Tuning a minibinder against TnpV

The target was the bacterial protein TnpV, or possibly one domain of it. All structures and outcomes described here were computed, not measured.

Target sequence: METLAISYHEGEDGMLYPDIKAAEQTETGTLGKFGIMAREYLEENYPQRYRSLVRFGNLYPKLKEVEEEANRMLDSLMEKYLEKHRPENPNSTMEMFRIRKQGMMEAEEIIRHDLINQFH

Starting binder, 74 residues: HRPLTPRERLARLLARMPRRIRRQMAQDMAARLRANGFDPSPDFGDGTIGFSALVLLSDDVLNEYAARAEEAAQ

Predicted complex (target, then binder):
């Protein structure tokens, strides 16, 4: 481990995380959860392809494409979910939040399986 | 070519903002989500905004954040 070349920051959970530097940090500063998931999946399962995308400067554009598709899927899946799962009290913000939370969790599993884990 | 949803519009708007504004909005949205029992830490850490958790907020709330972000950028 090259300890002197790596700086760390403390996360909200109190754990130390290495700072990400250089072009990757700059280019991925706007990625959300799905873009990060796609990067982790690619790096872990297709390391040679990951390194090639980094080398040729195509990593962020590719991850952004996957993230955008994932978010389109999320919106579509949420729309279908909310249509089928109507609140008993439409004025209850707490009930609507719980319904939305369940729908988001189910949609994320579909997106992980059908999009993220098919990415390569 | 369909219109963007309020979530998509807010996400794109914040991605164009200076980091200071993004962090401020992310902290506000994260606090609202936590008050409703959802921990958004994977989406809102370190000033980076992953916007998937925004599906938990209504369109009216998302439009309000979009307006606040535009005003802050003036």
């Amino acid at each position: 481990m090259e300890t002197l070349a790596i700086s760390y920051h403390e996360g909200e959970d109190g754990m130390l995380y290495p700072d990400i530097k250089a072009a990757e940090q700059t280019e991925t500063g706007t990625l959300g959860k799905f873009g990060i998931m796609a990067r982790e999946y690619l790096e872990e399962n297709y390391p040679q392809r990951y390194r090639s995308l980094v080398r040729f400067g195509n990593l962020y554009p590719k991850l952004k494409e996957v993230e955008e598709e994932a978010n389109r899927m999320l919106d579509s899946l949420m729309e279908k979910y909310l249509e089928k799962h109507r609140p008993e009290n439409p004025n209850s913000t707490m009930e609507m939040f719980r319904i939305r939370k369940q729908g988001m969790m189910e949609a994320e599993e579909i997106i992980r399986h059908d999009l993220i884990n098919q990415f390569h | 070519h369909r219109p963007l949803t309020p979530r998509e519009r807010l996400a794109r708007l914040l991605a164009r903002m200076p980091r200071r504004i993004r962090r401020q909005m992310a902290q506000d949205m994260a606090a609202r989500l936590r008050a409703n029992g959802f921990d958004p830490s994977p989406d809102f850490g370190d000033g980076t905004i992953g916007f998937s958790a925004l599906v938990l907020l209504s369109d009216d709330v998302l439009n309000e954040y979009a307006a606040r972000a535009e005003e802050a950028a003036q």

The starting minibinder lay against a helical face of the target. At its N-terminal end, T5 and R7 hydrogen-bonded to target D75, and R7 added a salt bridge there and hydrogen bonds to target N71. Binder E8 sat close to the like charge of that same aspartate. From helix 2, L33 and N36 rested on target F97, as did F38 in the following loop, while D43 in helix 3 leaned on target K33. In helix 4, S52 met target F34, and V55 and L56 covered a largely nonpolar stretch that included target L74, M78 and M104. Each design below was made from the best one so far, called the baseline, and compared with it.

Design 1. With V55N, predicted affinity went sharply down. Binder V55 had nestled against target L74, M78 and M104, with its backbone hydrogen-bonded to target R100. The asparagine variant could not be placed reliably on the target, so its contacts are unknown. A polar amide among three greasy side chains would probably give up water without finding hydrogen-bond partners in return. The starting design remained the baseline.

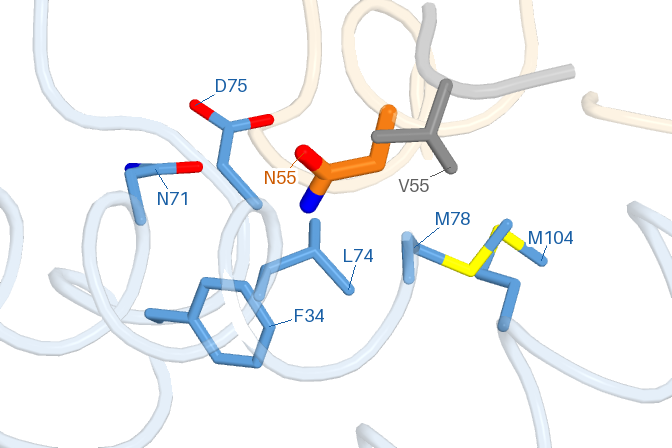
V55N is overlaid on the earlier pose near target L74, M78 and M104, with the old side chain in gray, the new one in orange and target residues in blue. Each close-up shows one of several predicted models, with close polar atoms joined by dashes; a bond that most other predictions lack is treated as absent in the text.

Design 2. D43E increased predicted affinity relative to the baseline. The aspartate had lain against target K33, whereas the glutamate, one carbon longer, only grazed it. The binder also shifted, bringing its F51 against target N71. The contacts at position 43 do not explain the gain, which may have come from the new seating instead. D43E was carried forward.

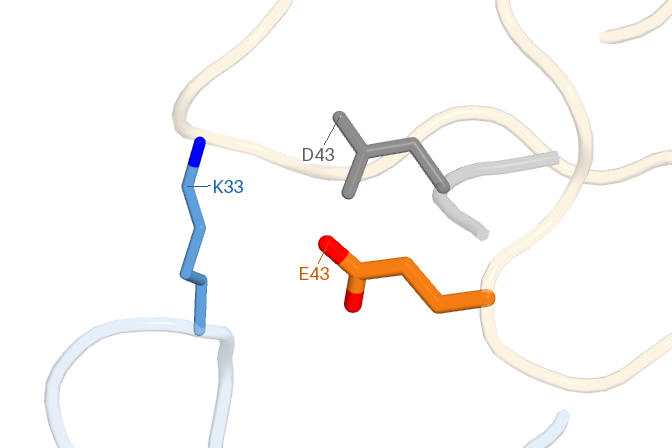
D43E is shown beside target K33, with the old binder overlaid on the new pose.

Design 3. The F38I+S41P variant was predicted to be a stronger binder than the baseline. In the binder's loop, I38 touched target F97 and K101 just as the phenylalanine had, and neither serine nor proline at 41 made a lasting target contact. Nearby, binder R32 settled onto target F97, and binder N36 gained packing and a hydrogen bond with target T93. Binder T5 stopped packing against target D75, and binder L56 against target R100. A smaller side chain at 38 or a stiffer loop may have let helix 2 sit closer, but the two effects could not be separated. Both mutations joined the baseline.

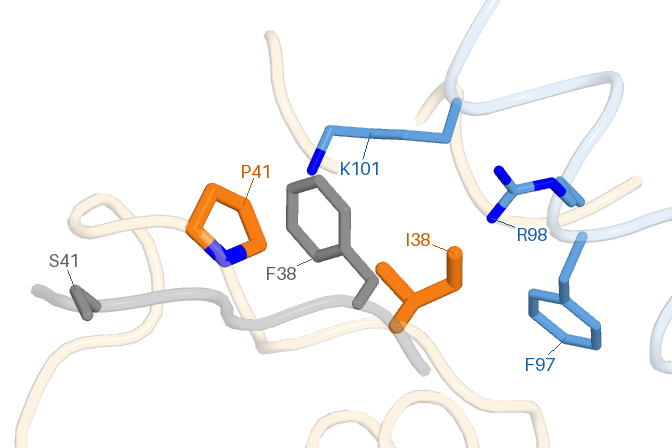
F38I+S41P is shown with target F97, R98 and K101.

Design 4. For E43D+F44M, the model expected binding to hold about level. In the current baseline, binder E43 lay against target K33 and formed a salt bridge with it. The shorter aspartate hardly reached that lysine, and the pose moved. Binder position 44 had no consistent target contact as either phenylalanine or methionine. The salt bridge therefore seemed dispensable here, unless F44M offset its loss. The baseline was kept.

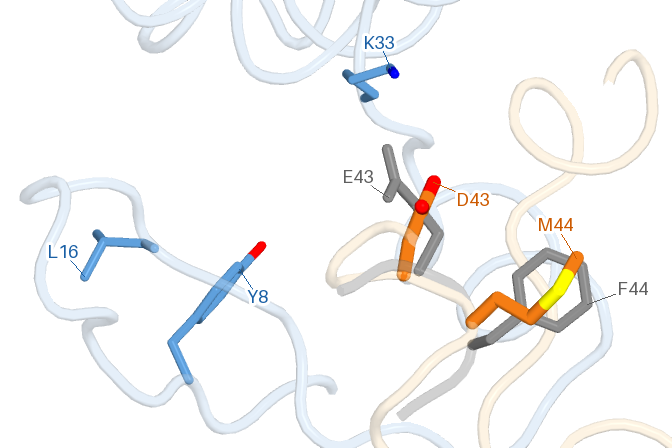
E43D+F44M is shown with target Y8, L16 and K33.

Design 5. L57Y sent predicted affinity up. The leucine, in the loop after binder helix 4, had rested on target F97. Tyrosine kept that contact and, as the binder repositioned, its backbone gained a hydrogen bond to target R100. An aromatic ring offers a broad surface to a phenylalanine, which plausibly improved the fit. L57Y became part of the baseline.

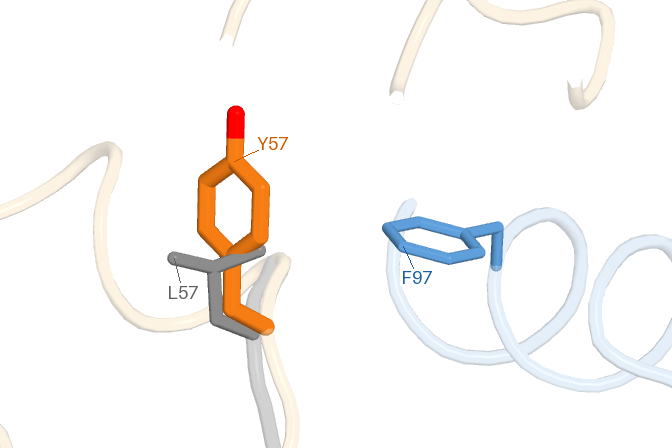
L57Y is shown next to target F97.

Design 6. D39G decreased predicted affinity relative to the baseline. This binder loop position only brushed target K101, before and after. The visible loss was distant: binder R7 no longer hydrogen-bonded to the backbone of target N71. Glycine may have loosened the loop or removed a mild attraction to the lysine, though the local contacts show no clear cause. D39 stayed.

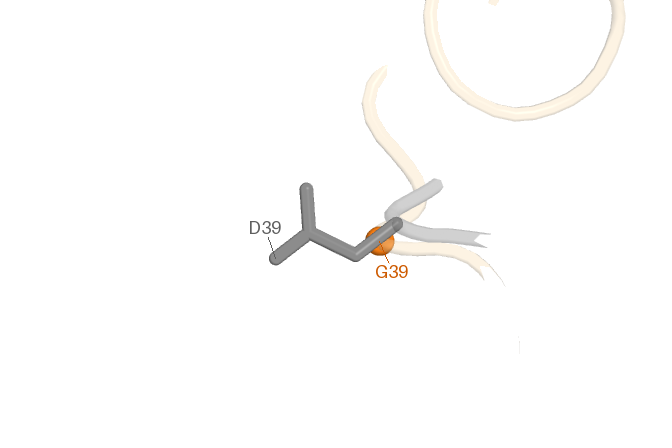
D39G is shown with no target residue close enough to be drawn.

Design 7. The L56Y variant was modelled as a weaker binder than the baseline. Leucine and tyrosine at this helix 4 position both lay against target K101 and M104, so the contacts alone do not account for the drop. One reading is that a compact aliphatic side chain fits between these neighbours better than a rigid ring with a polar tip. L56 was retained.

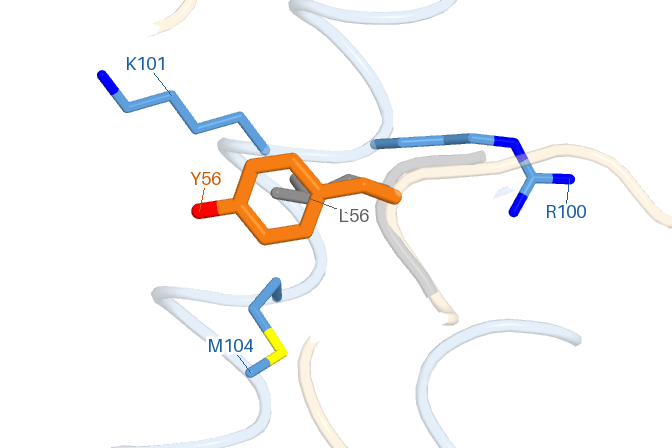
L56Y is shown with target R100, K101 and M104.

Design 8. For Y57A, the model expected binding to fall steeply. Alanine kept the backbone hydrogen bond to target R100 but lost the contact with target F97. The binder shifted, and although its L56 regained target R100, its R32 left target F97 and its N36 lost hydrogen bonds to target T93 and the M94 backbone. The backbone bond was evidently not enough. Taken with design 5, this suggested that bulk at 57 both covered F97 and steadied helix 2 against the target. Y57 stayed in the baseline.

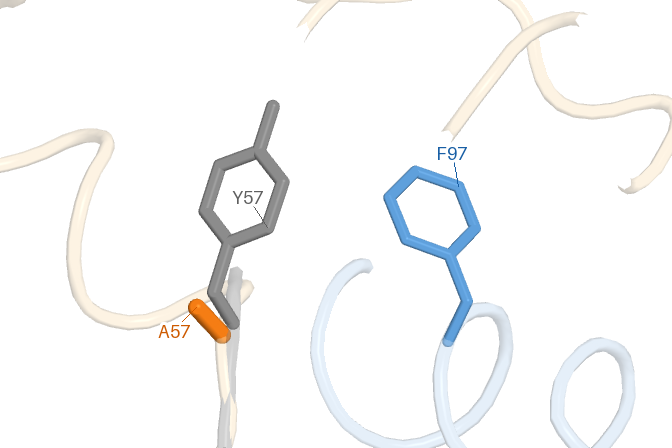
Y57A is shown next to target F97.

Design 9. With R7N, predicted affinity dropped a long way. From binder helix 1, the arginine had hydrogen-bonded to both the side chain and the backbone of target N71 while forming a salt bridge with target D75. Asparagine managed only a hydrogen bond to D75. Short and neutral, it apparently lacked the reach and charge to engage both residues. R7 was kept.

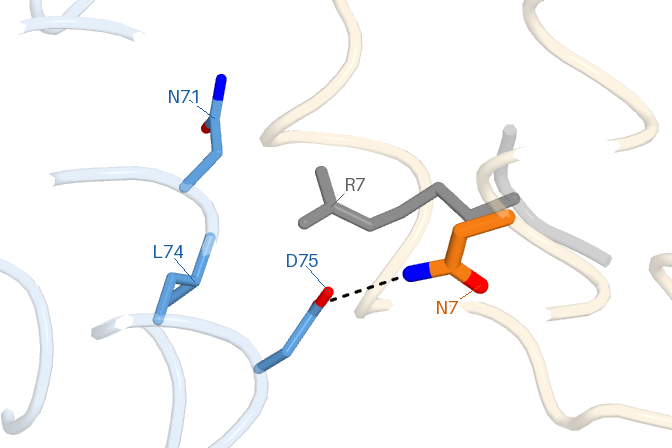
R7N is shown with target N71, L74 and D75.

Design 10. L56Q+S58H greatly decreased predicted affinity relative to the baseline. Binder L56 had packed against target K101 and M104, while binder S58 was at the fringe of target R100. No dependable pose emerged for the variant. Putting a polar glutamine on a nonpolar contact could have been responsible, as could crowding by the histidine, and neither was tested alone. The baseline was unchanged.

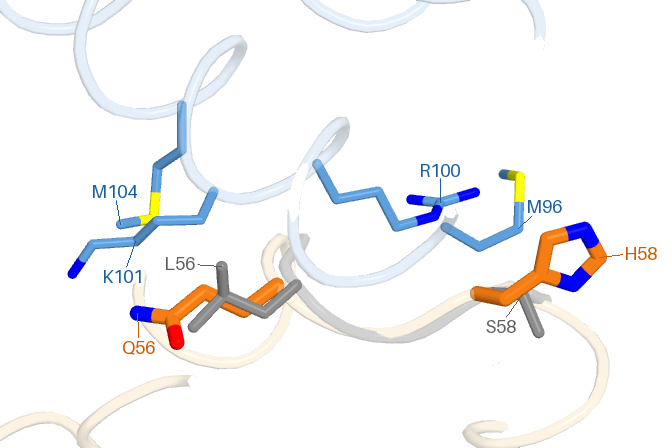
L56Q+S58H is overlaid on the earlier pose with target M96, R100, K101 and M104.

Design 11. The F51L+S58W variant was predicted to be a much weaker binder than the baseline. Binder F51 had rested on target N71, and binder S58 had made only glancing contact with target R100. Again the model found no convincing placement. Leucine may have covered N71 less well, or tryptophan may have been too large for its spot. Both this design and the previous one enlarged position 58, which raises a suspicion without isolating a cause. Neither mutation was kept.

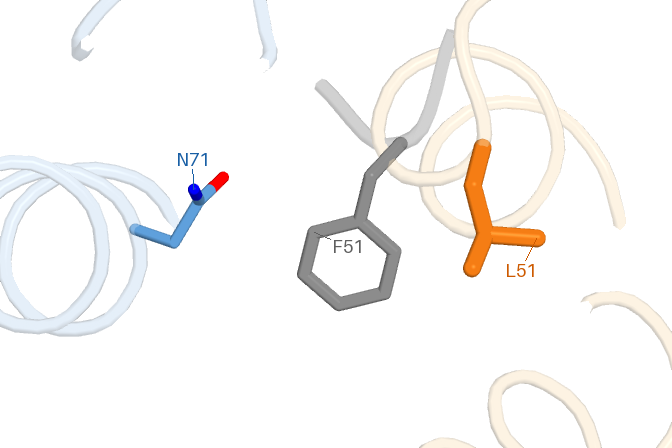
F51L is overlaid on the earlier pose beside target N71.

Design 12. For L33I, the model expected a large fall in binding. Both isomers touched target F97 from binder helix 2, but the pose changed. New contacts appeared, including a salt bridge from binder R19 to target E12 and packing of binder E43 on target K33 and binder L56 on target R100, so the contacts do not explain the loss. Isoleucine branches closer to the backbone than leucine and suits helices less well, which may have disturbed the fit around F97. L33 remained.

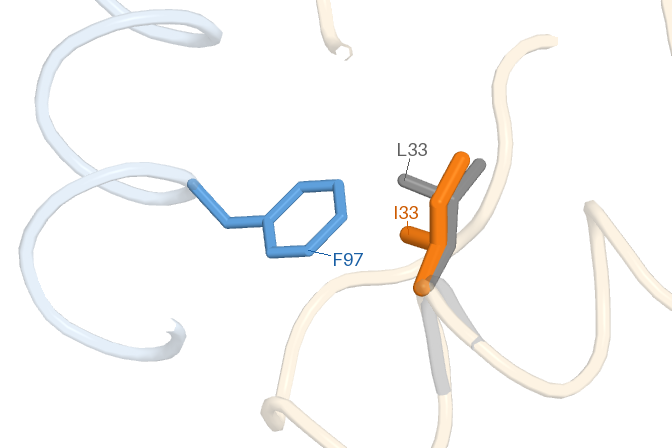
L33I is shown next to target F97.

Design 13. N36Y took predicted affinity far down. Binder N36 had packed against target T93, M94 and F97, hydrogen-bonding to T93 and to the backbone of M94. Tyrosine touched the same three residues but made neither hydrogen bond. The site seemed to call for a small, well-placed polar group, for which extra surface was no substitute. N36 was retained.

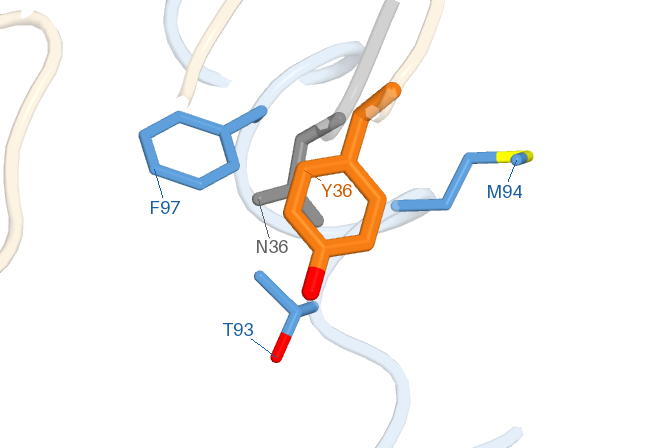
N36Y is shown with target T93, M94 and F97.

Design 14. N36G lowered predicted affinity relative to the baseline. Without a side chain, the position lost both hydrogen bonds and only skimmed target M94 and F97. The binder moved, and its L56 picked up contact with target R100. The penalty was smaller than for tyrosine, perhaps because glycine removed the amide without forcing a ring into its place. The baseline stood.

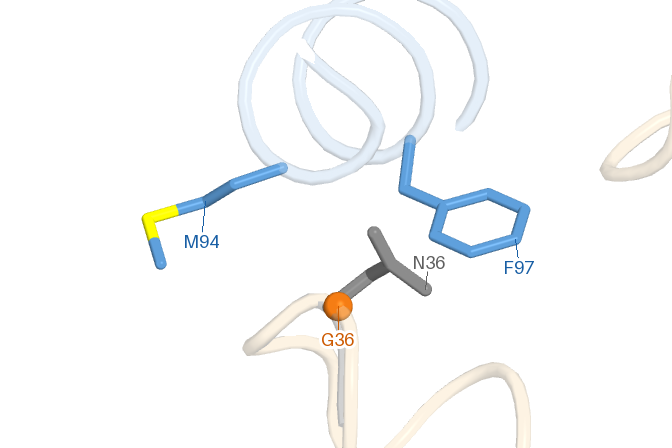
N36G is shown with target M94 and F97, with the old binder overlaid on the new pose.

Design 15. The R32Y+L56H variant was modelled as a far weaker binder than the baseline. Binder R32 had lain on target F97, and binder L56 on target K101 and M104, but the variant gave no trustworthy pose. A polar ring at 56 would be a plausible culprit, in line with design 7, although the tyrosine at 32 could also have contributed. Both mutations were discarded.

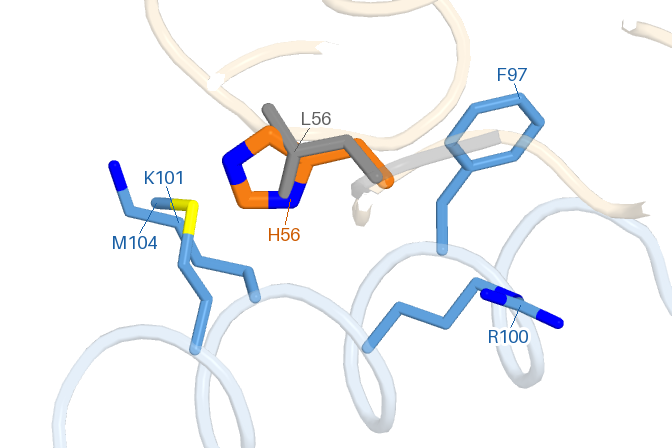
L56H is overlaid on the earlier pose with target F97, R100, K101 and M104.

Design 16. For R7H+R32M, the model expected binding to fall sharply. Methionine at binder position 32 preserved the contact with target F97. Histidine at 7, like asparagine earlier, made just a hydrogen bond to target D75, losing the salt bridge and both bonds to target N71. That resemblance points to R7H as the likelier cause, though R32M cannot be cleared. The baseline was left as it was.

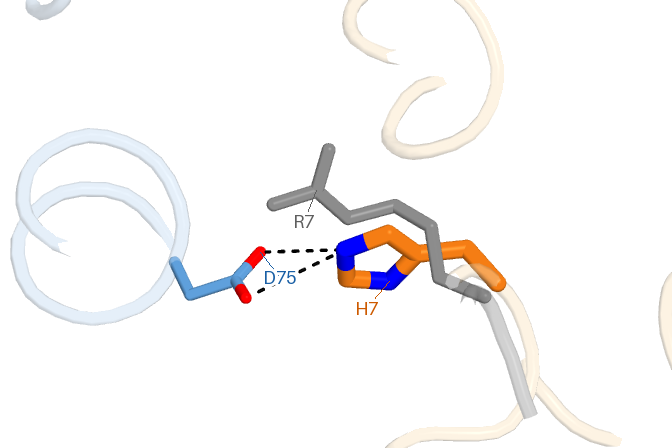
R7H is shown beside target D75, with the old binder overlaid on the new pose.

The best design overall was design 5, carrying F38I+S41P+D43E+L57Y. Its interface was modelled with confidence, and it was predicted to bind far better than the starting design.

Final sequence: HRPLTPRERLARLLARMPRRIRRQMAQDMAARLRANGIDPPPEFGDGTIGFSALVLYSDDVLNEYAARAEEAAQ

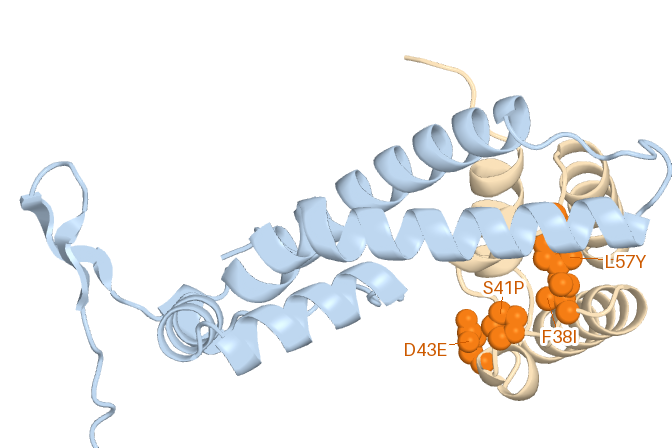
The whole final complex is shown with the target in pale blue, the binder in pale orange and the side chains that differ from the start as orange spheres.

The predictions favored a binder that surrounds target F97, here with R32, L33, N36, I38 and Y57. Among the residues tried, tyrosine did best at binder position 57, and leucine did much better than isoleucine at 33. Beside this cluster, they favored compact aliphatic side chains: binder V55 on target L74, M78 and M104, and binder L56 on target K101 and M104. Binder F51 and S52 extended the interface to target N71 and F34, though neither was varied alone. Two polar anchors completed it: a long, positive arginine at binder position 7 spanning target N71 and D75, and a small amide at 36 bonding to target T93 and the M94 backbone.

The predictions argued against polar replacements at binder positions 55 and 56, shorter neutral residues at 7, a tiny side chain at 57, a large ring at 36, and glycine at 36 or 39. Less certainly, they also disfavored bulk at 58.